Q: The target is a DNA polymerase IV (Family X)-like protein from Kosmotoga sp., possibly one domain of it.

Target sequence: MEKNEKKTVSKLALVRQFEILARLLEIIRENPFKIRAYRFAARIIRNFPKDELNELDIKKLSELKGIGTAVVSKSLEFLEQGKISKLEEVKSLFPNSILKLSIETELPSKIISVLWKDYGIIKPESIVEFLEKHKDAFKIPESEKRKIKELLI

Starting antibody Fv, with heavy (HC) and light (LC) chains each numbered sequentially: VH: EVQLVESGGGLVQPGGSLRLSCAASGFTLSEYVMHWVRQAPGKGLEWVASINLPDGETSYADSVKGRFTISADTSKNTAYLQMNSLRAEDTAVYYCARDGYDEDDDDGYYFIGIQYWGQGTLVTVSS VL: DIQMTQSPSSLSASVGDRVTITCRASQSILDFLAWYQQKPGKAPKLLIYSASTLQSGVPSRFSGSRSGTDFTLTISSLQPEDFATYYCQQYFFKKLTFGQGTKVEIK

In silico complex, binder last:
């Protein structure tokens, strides 16, 4: 038990949290200013000169242009709890197959939005079938299609 | 076309108050960061205050903190600078200014400095 | 607070000269530096952002560079319309900071 040790988080783990949050918000077509703010935060935090961030490092982010109280409070939450409640809330809005597709593939967010929000497709087999049917229009690499089949089926 | 028009400058005694207005056109104010930047006669540029309209956050130079308040009325597309407890050293031309963004960056969003400036309004603080 | 130290404070040059203005940040600001041109009685005009990127409509004789916390504005061949005061400005921090300015005068 390290009673006196202050917790740290990996910079890249924190960056990944904001990258995922921005991506999921984009897929559900949320407020573009929020999406850009989280995406910008990920970019700025990636350039922080330390690989591990403590509470003081995170609070100093508030001095940076484009970093608001929402980013700082979520970063502190991640430091203390290992998760960001807003990200977990947004994840809960996603069907399981769509969430796996969103987090574990590089499929463009726009394609996932069209597939889910416009066509209502959420079943694994239907996702694979839809992507195969429109493969020429979406220009999905064969390796990505195989990855998606393995992920979902 | 983006335009920023300042008004409300004038002569005021030390300890007095003045409110500057910045009427914006050609863009929706609530989507941007707005600044006030001042320039004393014959001197350089000095940043005074900023408001990030999307989240409402404000920032102030130490020289004005506690005396000046930046605000906006998005229904009027207008930003304001309320200046209280004015001092002789506050004498300057006050510019209203808007940030720019790199709109070609689809995955992210970079500020590109202060892209648009008004023509300024003169504030003179003198007995 | 971050300081932006600009030099020289003034210089005299002739049309066609190569002009170099420097700006030093007291701490790292990455590439978040802008250069502005201001003529007498006018508002400043953005020339360069992100240390080296020309704003739309700015002539290619203007260039910017960075080495660590040292930033440089160069005018490769000075033109009559380039006689003005130039400011660097950091926008990495919320509290924005300008350099004190460099006046470029006709010789």
């Amino acid at each position: 038990m390290e009673k006196n040790e202050k917790k740290t988080v990996s910079k890249l783990a924190l960056v990944r949290q904001f990258e995922i949050l921005a991506r999921l918000l984009e897929i559900i077509r949320e407020n573009p200013f929020k999406i850009r703010a989280y995406r910008f935060a990920a970019r700025i935090i990636r350039n922080f000169p330390k690989d591990e961030l403590n509470e003081l490092d995170i609070k100093k982010l508030s001095e940076l242009k484009g970093i608001g109280t929402a980013v700082v409070s979520k970063s502190l939450e991640f430091l203390e709890q290992g998760k960001i409640s807003k990200l977990e809330e947004v994840k809960s809005l996603f069907p399981n197959s769509i969430l796996k597709l969103s987090i574990e593939t590089e499929l463009p967010s726009k394609i996932i939005s069209v597939l889910w929000k416009d066509y209502g497709i959420i079943k694994p087999e239907s996702i694979v079938e839809f992507l195969e049917k429109h493969k020429d229009a979406f220009k999905i690499p064969e390796s990505e299609k195989r990855k998606i089949k393995e992920l979902l089926i | 076309e983006v335009q920023l028009v300042e008004s409300g400058g004038g002569l005021v005694q030390p300890g007095g108050s003045l409110r500057l207005s910045c009427a914006a056109s050609g863009f929706t104010l609530s989507e941007y960061v707005m600044h006030w930047v001042r320039q004393a006669p014959g001197k350089g540029l000095e940043w005074v205050a900023s408001i990030n309209l999307p989240d409402g956050e404000t920032s102030y130079a130490d020289s004005v903190k506690g005396r000046f308040t930046i605000s906006a009325d998005t229904s009027k597309n207008t930003a304001y600078l309320q200046m209280n407890s004015l001092r002789a050293e506050d004498t300057a031309v006050y510019y209203c200014a808007r940030d720019g963004y790199d709109e070609d960056d689809d995955d992210g969003y970079y500020f590109i400095g202060i892209q648009y400036w008004g023509q300024g309004t003169l504030v003179t603080v003198s007995s | 607070d971050i300081q932006m130290t600009q030099s020289p404070s003034s210089l005299s040059a002739s049309v066609g000269d190569r002009v170099t203005i420097t700006c030093r940040a007291s701490q790292s600001i990455l590439d978040f530096l802008a250069w502005y041109q201001q003529k007498p009685g006018k508002a400043p005009k953005l020339l360069i952002y992100s240390a080296s990127t020309l704003q739309s409509g700015v002539p290619s004789r203007f260039s910017g560079s960075r080495s660590g916390t040292d930033f440089t504005l160069t005018i490769s061949s000075l033109q009559p319309e380039d006689f003005a005061t130039y400011y660097c400005q950091q926008y990495f921090f919320k509290k924005l900071t300008f350099g004190q300015g460099t006046k470029v005068e006709i010789k």

A: All structures and binding effects here are computed estimates that only experiments could confirm.

Q: What comes of changing HC aspartate 55 to asparagine and HC aspartate 107 to leucine?

A: The mutant scores below the starting design. HC Asn55 only grazes target Gly68, as the aspartate did, though HC Glu57 now packs there. HC Leu107 trades a faint touch on target Arg39 for packing against Arg43. Removing negative charge near these arginines may be the cost.

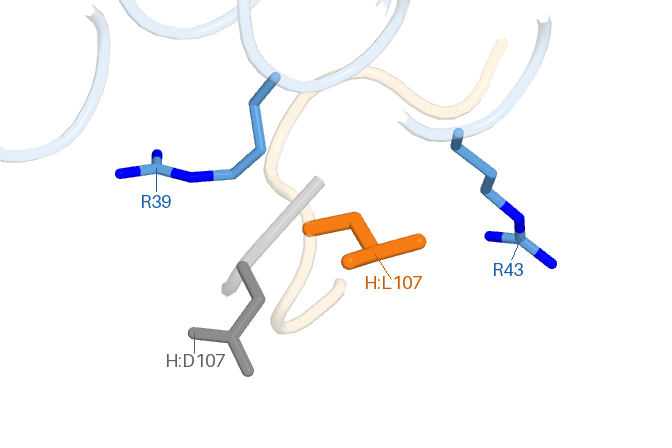
HC aspartate 107 to leucine near target Arg39 and Arg43, with the old side chain gray, the new one orange and target residues blue. In every panel, a dashed line is a polar contact in that particular model; some don't hold up in repeat predictions, and the text doesn't count them.

Q: What about LC leucine 30 to arginine?

A: This also scores below the start. The arginine keeps leucine's packing on target Asn47 and adds a hydrogen bond to its backbone, so the contacts don't explain the drop.

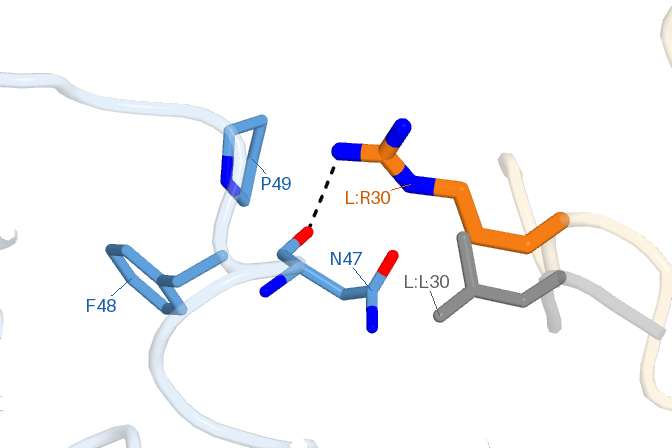
LC leucine 30 to arginine, with target Asn47, Phe48 and Pro49.

Q: And HC valine 33 to aspartate with HC tyrosine 110 to phenylalanine?

A: The pair scores about level with the start. HC Asp33 forms a salt bridge with target Lys65, which valine hardly reached. HC Phe110 still rests on target Phe40 and adds Arg43. These new contacts bring no net predicted gain.

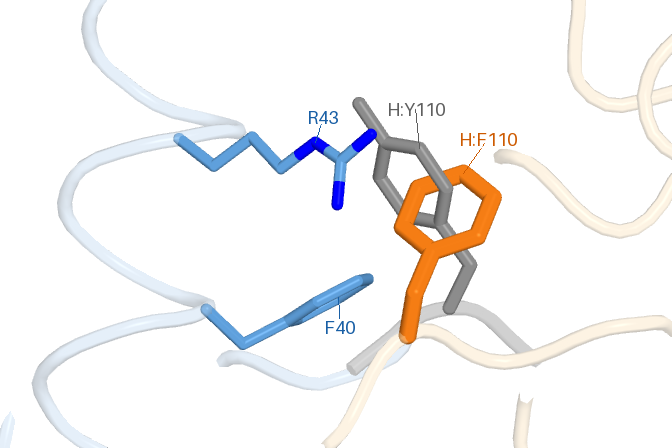
HC tyrosine 110 to phenylalanine, with target Phe40 and Arg43.

Q: How does LC phenylalanine 93 to tyrosine fare?

A: It roughly ties with the start and is not kept. Either ring lies against target Glu63 and Leu64, so the hydroxyl seems merely tolerated. Next door, LC Phe92 picks up target Ile44.

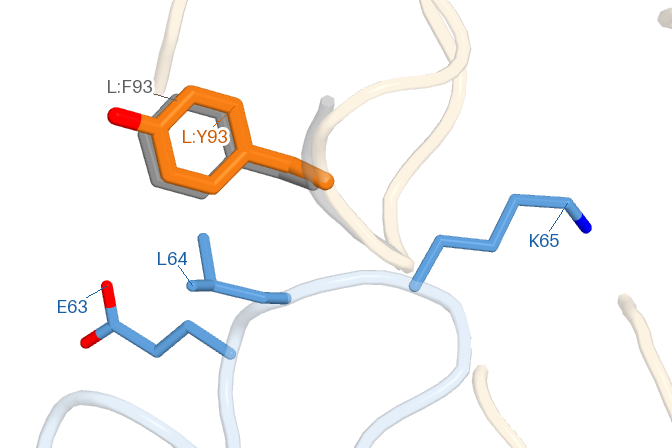
LC phenylalanine 93 to tyrosine, with target Glu63, Leu64 and Lys65.

Q: Suppose HC tyrosine 110 to phenylalanine, LC leucine 30 to arginine and LC phenylalanine 93 to tyrosine come together?

A: This mutant scores above the start, and all three substitutions carry forward. HC Phe110 now spans target Phe40, Arg43 and Ile44. LC Arg30 hydrogen-bonds to the target's Asn47 backbone, and LC Tyr93 stays on Glu63 and Leu64. LC Phe32 and Phe92 also reach target Asn47, while HC Glu31 gains a backbone hydrogen bond to Arg36. None of the substitutions improved an earlier mutant, so they may depend on one another.

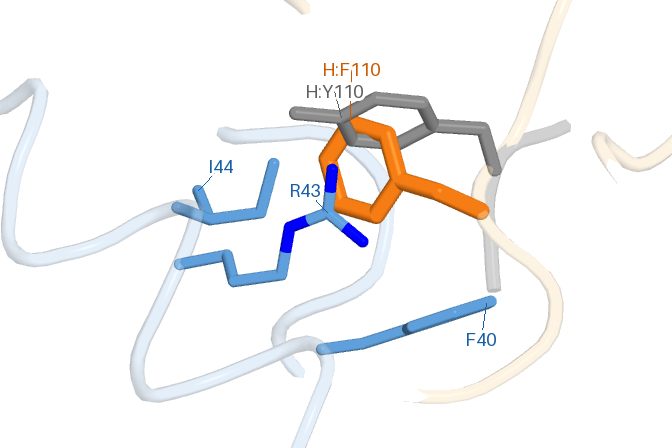
HC tyrosine 110 to phenylalanine, with target Phe40, Arg43 and Ile44.

Q: From there, what about HC aspartate 107 to glutamate, LC arginine 30 to leucine and LC phenylalanine 32 to serine?

A: The result is far below the best design so far. HC Glu107 loses aspartate's light touch on target Arg39 and Arg43, and LC Leu30 cannot hydrogen-bond through its side chain to Asn47. LC Ser32 leaves target Ile44 and Asn47, probably being too small to replace the ring. The blame cannot be divided.

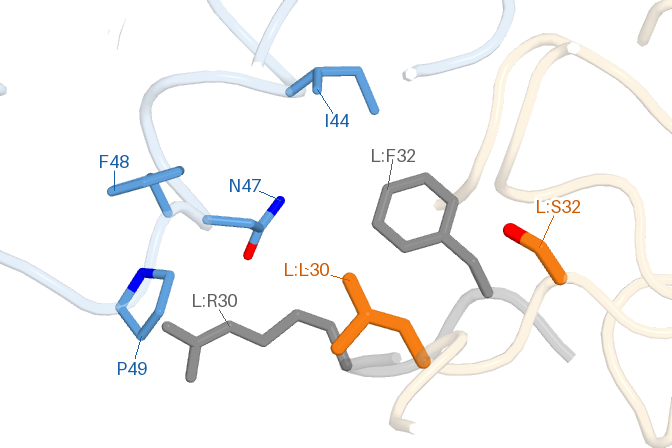
LC arginine 30 to leucine and LC phenylalanine 32 to serine, with target Ile44 and Asn47.

Q: What does LC phenylalanine 92 to isoleucine do?

A: It scores far below the best design so far. The backbone hydrogen bond with target Lys65 survives, but packing on Asn47 and Leu64 goes. HC Phe110 also loses target Ile44, and LC Phe32 loses Asn47. Being hydrophobic seems insufficient here: a short, branched side chain lacks the ring's reach.

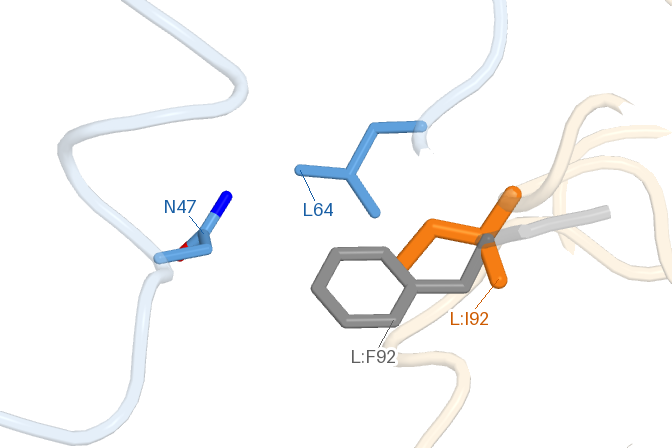
LC phenylalanine 92 to isoleucine, with target Asn47 and Leu64.

Q: And HC tyrosine 101 to alanine with HC phenylalanine 110 to methionine?

A: Together they score far below the best design so far. HC Ala101 gives up tyrosine's packing on target Phe40, while HC Met110 keeps Phe40 but loses Arg43 and Ile44. Broad rings probably cover this helix face better, though neither substitution is tested alone.

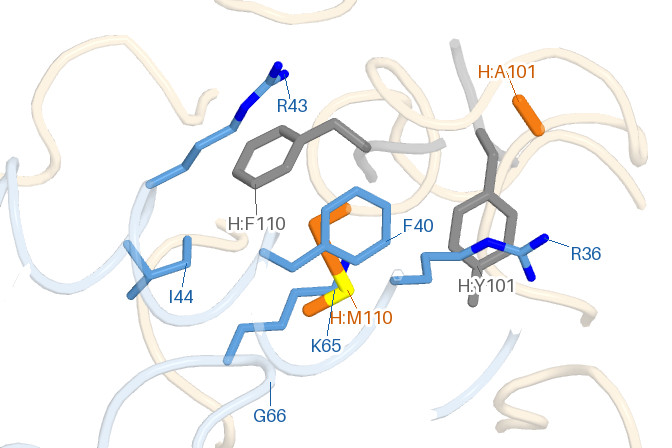
HC tyrosine 101 to alanine and HC phenylalanine 110 to methionine, with target Phe40, Arg43 and Ile44.

Q: How about HC aspartate 105 to glutamate, LC tyrosine 91 to leucine and LC tyrosine 93 to glutamine?

A: This mutant lands far below the best design so far. At HC 105, a salt bridge with target Arg43 gives way to a backbone hydrogen bond. LC Leu91 packs more closely on target Lys65 than tyrosine did, but LC Gln93 only skims the Glu63 and Leu64 that its ring covered. The lost bridge and ring may outweigh the gains, which include a hydrogen bond from HC Tyr101 to target Arg36.

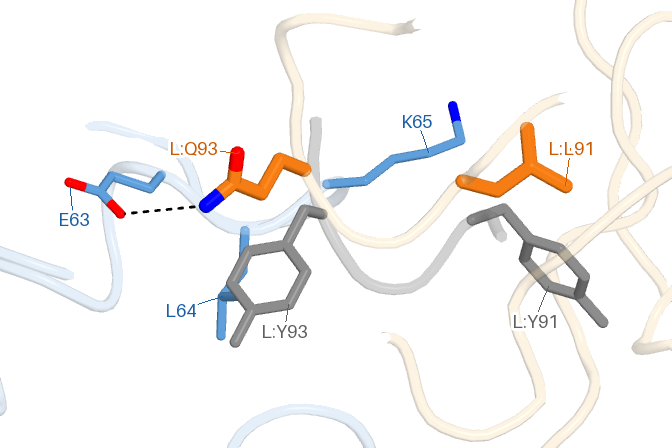
LC tyrosine 91 to leucine and LC tyrosine 93 to glutamine, with target Glu63, Leu64 and Lys65.

Q: What follows from HC tyrosine 101 to arginine, HC tyrosine 109 to arginine and LC phenylalanine 32 to histidine?

A: They score far below the best design so far. HC Arg101 leaves target Phe40 and sits near Arg36, where like charges would repel. HC Arg109 loses tyrosine's packing on that same arginine, and the more polar LC His32 comes away from target Ile44 and Asn47. Any of these could contribute.

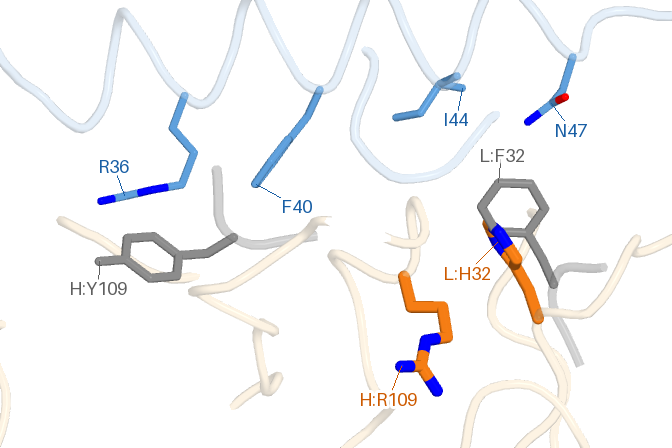
HC tyrosine 109 to arginine and LC phenylalanine 32 to histidine, with target Arg36, Ile44 and Asn47.

Q: And HC tyrosine 109 to glycine?

A: It scores above the best design so far and is kept. Tyrosine packed on target Arg36, whereas glycine just brushes Phe40 and Arg43, and HC Tyr101 takes over at Arg36. Glycine's small size and flexibility may let the CDR-H3 loop settle better. In this design, HC Asp107 also forms a salt bridge with target Arg43 and a backbone hydrogen bond to Arg39.

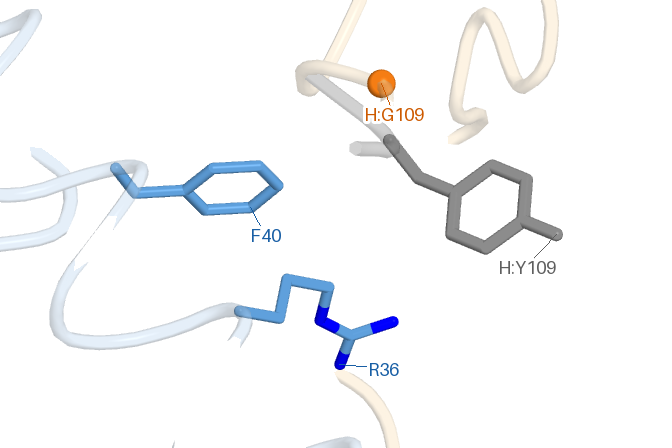
HC tyrosine 109 to glycine, with target Arg36 and Phe40.

Q: What about HC aspartate 107 to glutamate, LC arginine 30 to leucine and LC tyrosine 93 to phenylalanine?

A: That scores below the best design so far. HC Glu107 keeps the salt bridge with target Arg43 but loses the hydrogen bond to Arg39. LC Phe93 packs as tyrosine did. LC Leu30 drops the hydrogen bond to target Asn47, and LC Phe32 and Phe92 slip off that residue too, so the loosening there may matter.

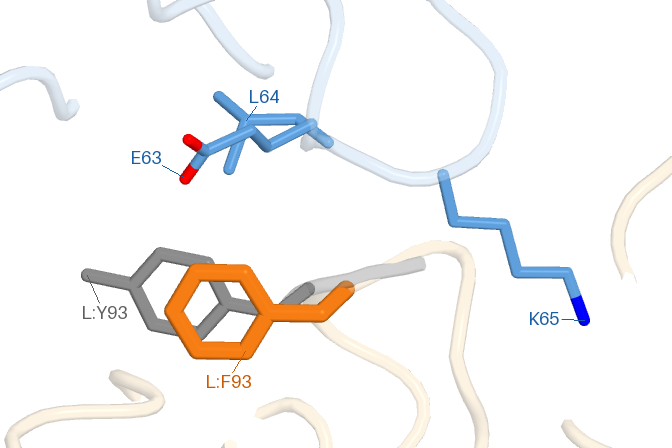
LC tyrosine 93 to phenylalanine, with target Glu63, Leu64 and Lys65.

Q: How do HC valine 33 to aspartate and HC aspartate 55 to asparagine fare together?

A: They score above the best design so far, and both carry forward. Valine had no lasting target contact, while HC Asp33 pairs with target Lys65. HC Asn55 still only grazes target Gly68, but HC Glu57 now packs there and hydrogen-bonds to Thr69. Both substitutions appeared in earlier mutants that did not improve, so context seems to count.

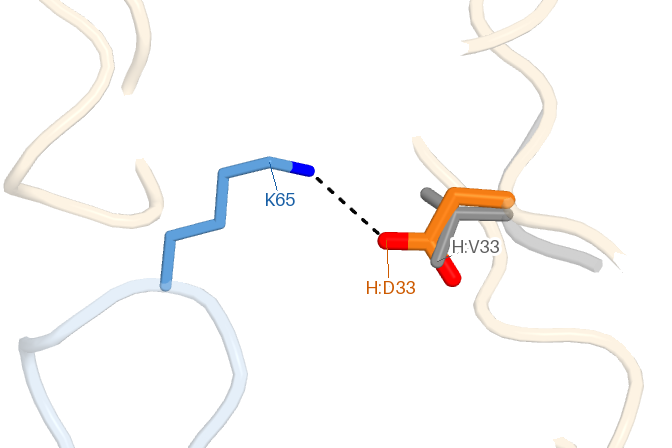
HC valine 33 to aspartate, with target Lys65.

Q: What does HC glycine 108 to asparagine change?

A: The mutant scores about even with the best design so far, and glycine stays. Both residues make only glancing contact with target Arg39, suggesting that the amide finds no useful partner.

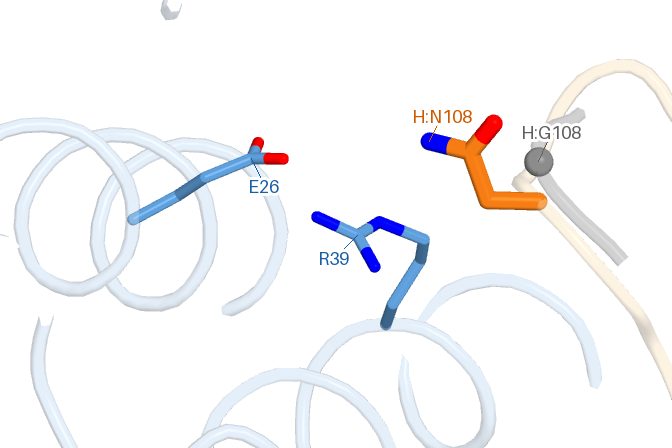
HC glycine 108 to asparagine, with target Glu26 and Arg39.

Q: And LC tyrosine 93 to serine?

A: It falls far below the best design so far. Serine scarcely reaches target Glu63 and Leu64, and LC Phe92 loses Asn47. New packing by HC Asp107 on target Arg39 and HC Phe111 on Gly66 does not compensate. Since phenylalanine and tyrosine were interchangeable at the start, the ring probably matters more than the hydroxyl.

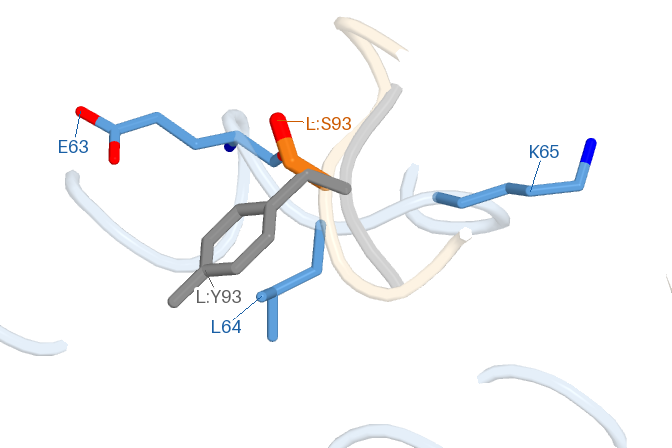
LC tyrosine 93 to serine, with target Glu63, Leu64 and Lys65.

Q: What about HC tyrosine 101 to threonine with HC phenylalanine 110 to isoleucine?

A: This pair scores far below the best design so far. HC Thr101 loses the ring's packing on target Arg36 and Phe40. HC Ile110 holds target Phe40 and Arg43 but not Ile44, which HC Phe111 also leaves, although LC Phe32 gains it. Again, smaller side chains seem to cover this helix poorly.

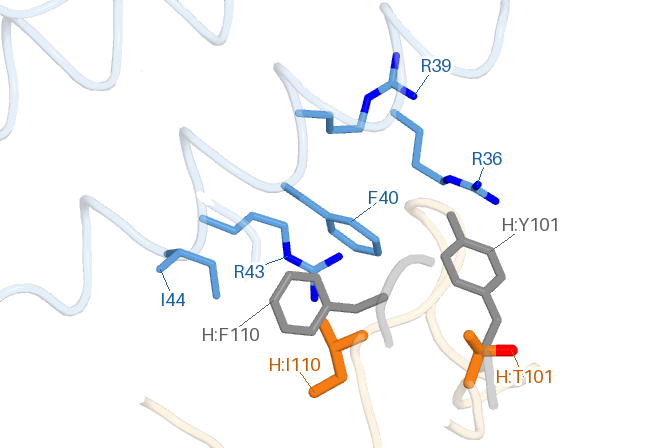
HC tyrosine 101 to threonine and HC phenylalanine 110 to isoleucine, with target Arg36, Phe40, Arg43 and Ile44.

Q: Which design is best overall?

A: The one carrying HC Asp33, Asn55, Gly109 and Phe110 with LC Arg30 and Tyr93. It scores far above the start, with a confidently predicted interface.

Its sequence: VH: EVQLVESGGGLVQPGGSLRLSCAASGFTLSEYDMHWVRQAPGKGLEWVASINLPNGETSYADSVKGRFTISADTSKNTAYLQMNSLRAEDTAVYYCARDGYDEDDDDGGFFIGIQYWGQGTLVTVSS VL: DIQMTQSPSSLSASVGDRVTITCRASQSIRDFLAWYQQKPGKAPKLLIYSASTLQSGVPSRFSGSRSGTDFTLTISSLQPEDFATYYCQQYFYKKLTFGQGTKVEIK

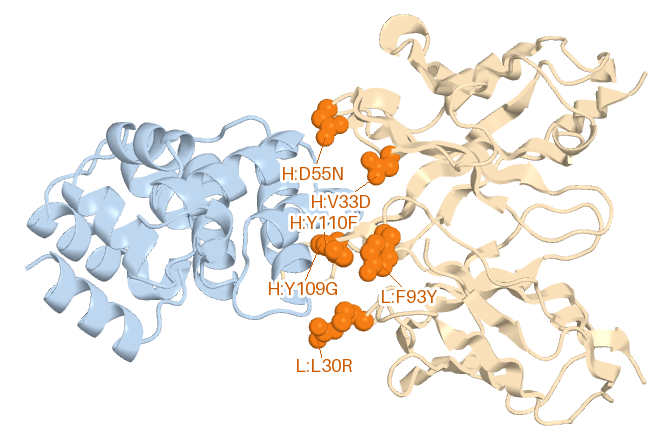
The final complex, with the target pale blue, the binder pale orange and side chains that differ from the start as orange spheres.

Q: What does this target want from a binder?

A: The predictions favor aromatic rings over the target helix from Arg36 to Asn47, supplied by HC Tyr101, Phe110 and Phe111 and LC Phe32. The clearest evidence is for rings at LC 92 and 93, which cover target Glu63, Leu64 and Asn47 between them. LC Lys94, never varied, hydrogen-bonds to the target backbone at Ser62, Glu63 and Ile67.

They also favor acidic partners for the target's positive charges: HC Asp33 and Asp99 for Lys65, and HC Asp105 and Asp107 for Arg43. Glycine suits HC 109, while LC Arg30 appears useful only in combination.

They argue against shrinking the rings at LC 92 and 93 and, from combined substitutions only, against replacing those at HC 101, HC 110 and LC 32 or placing positive charge beside target Arg36.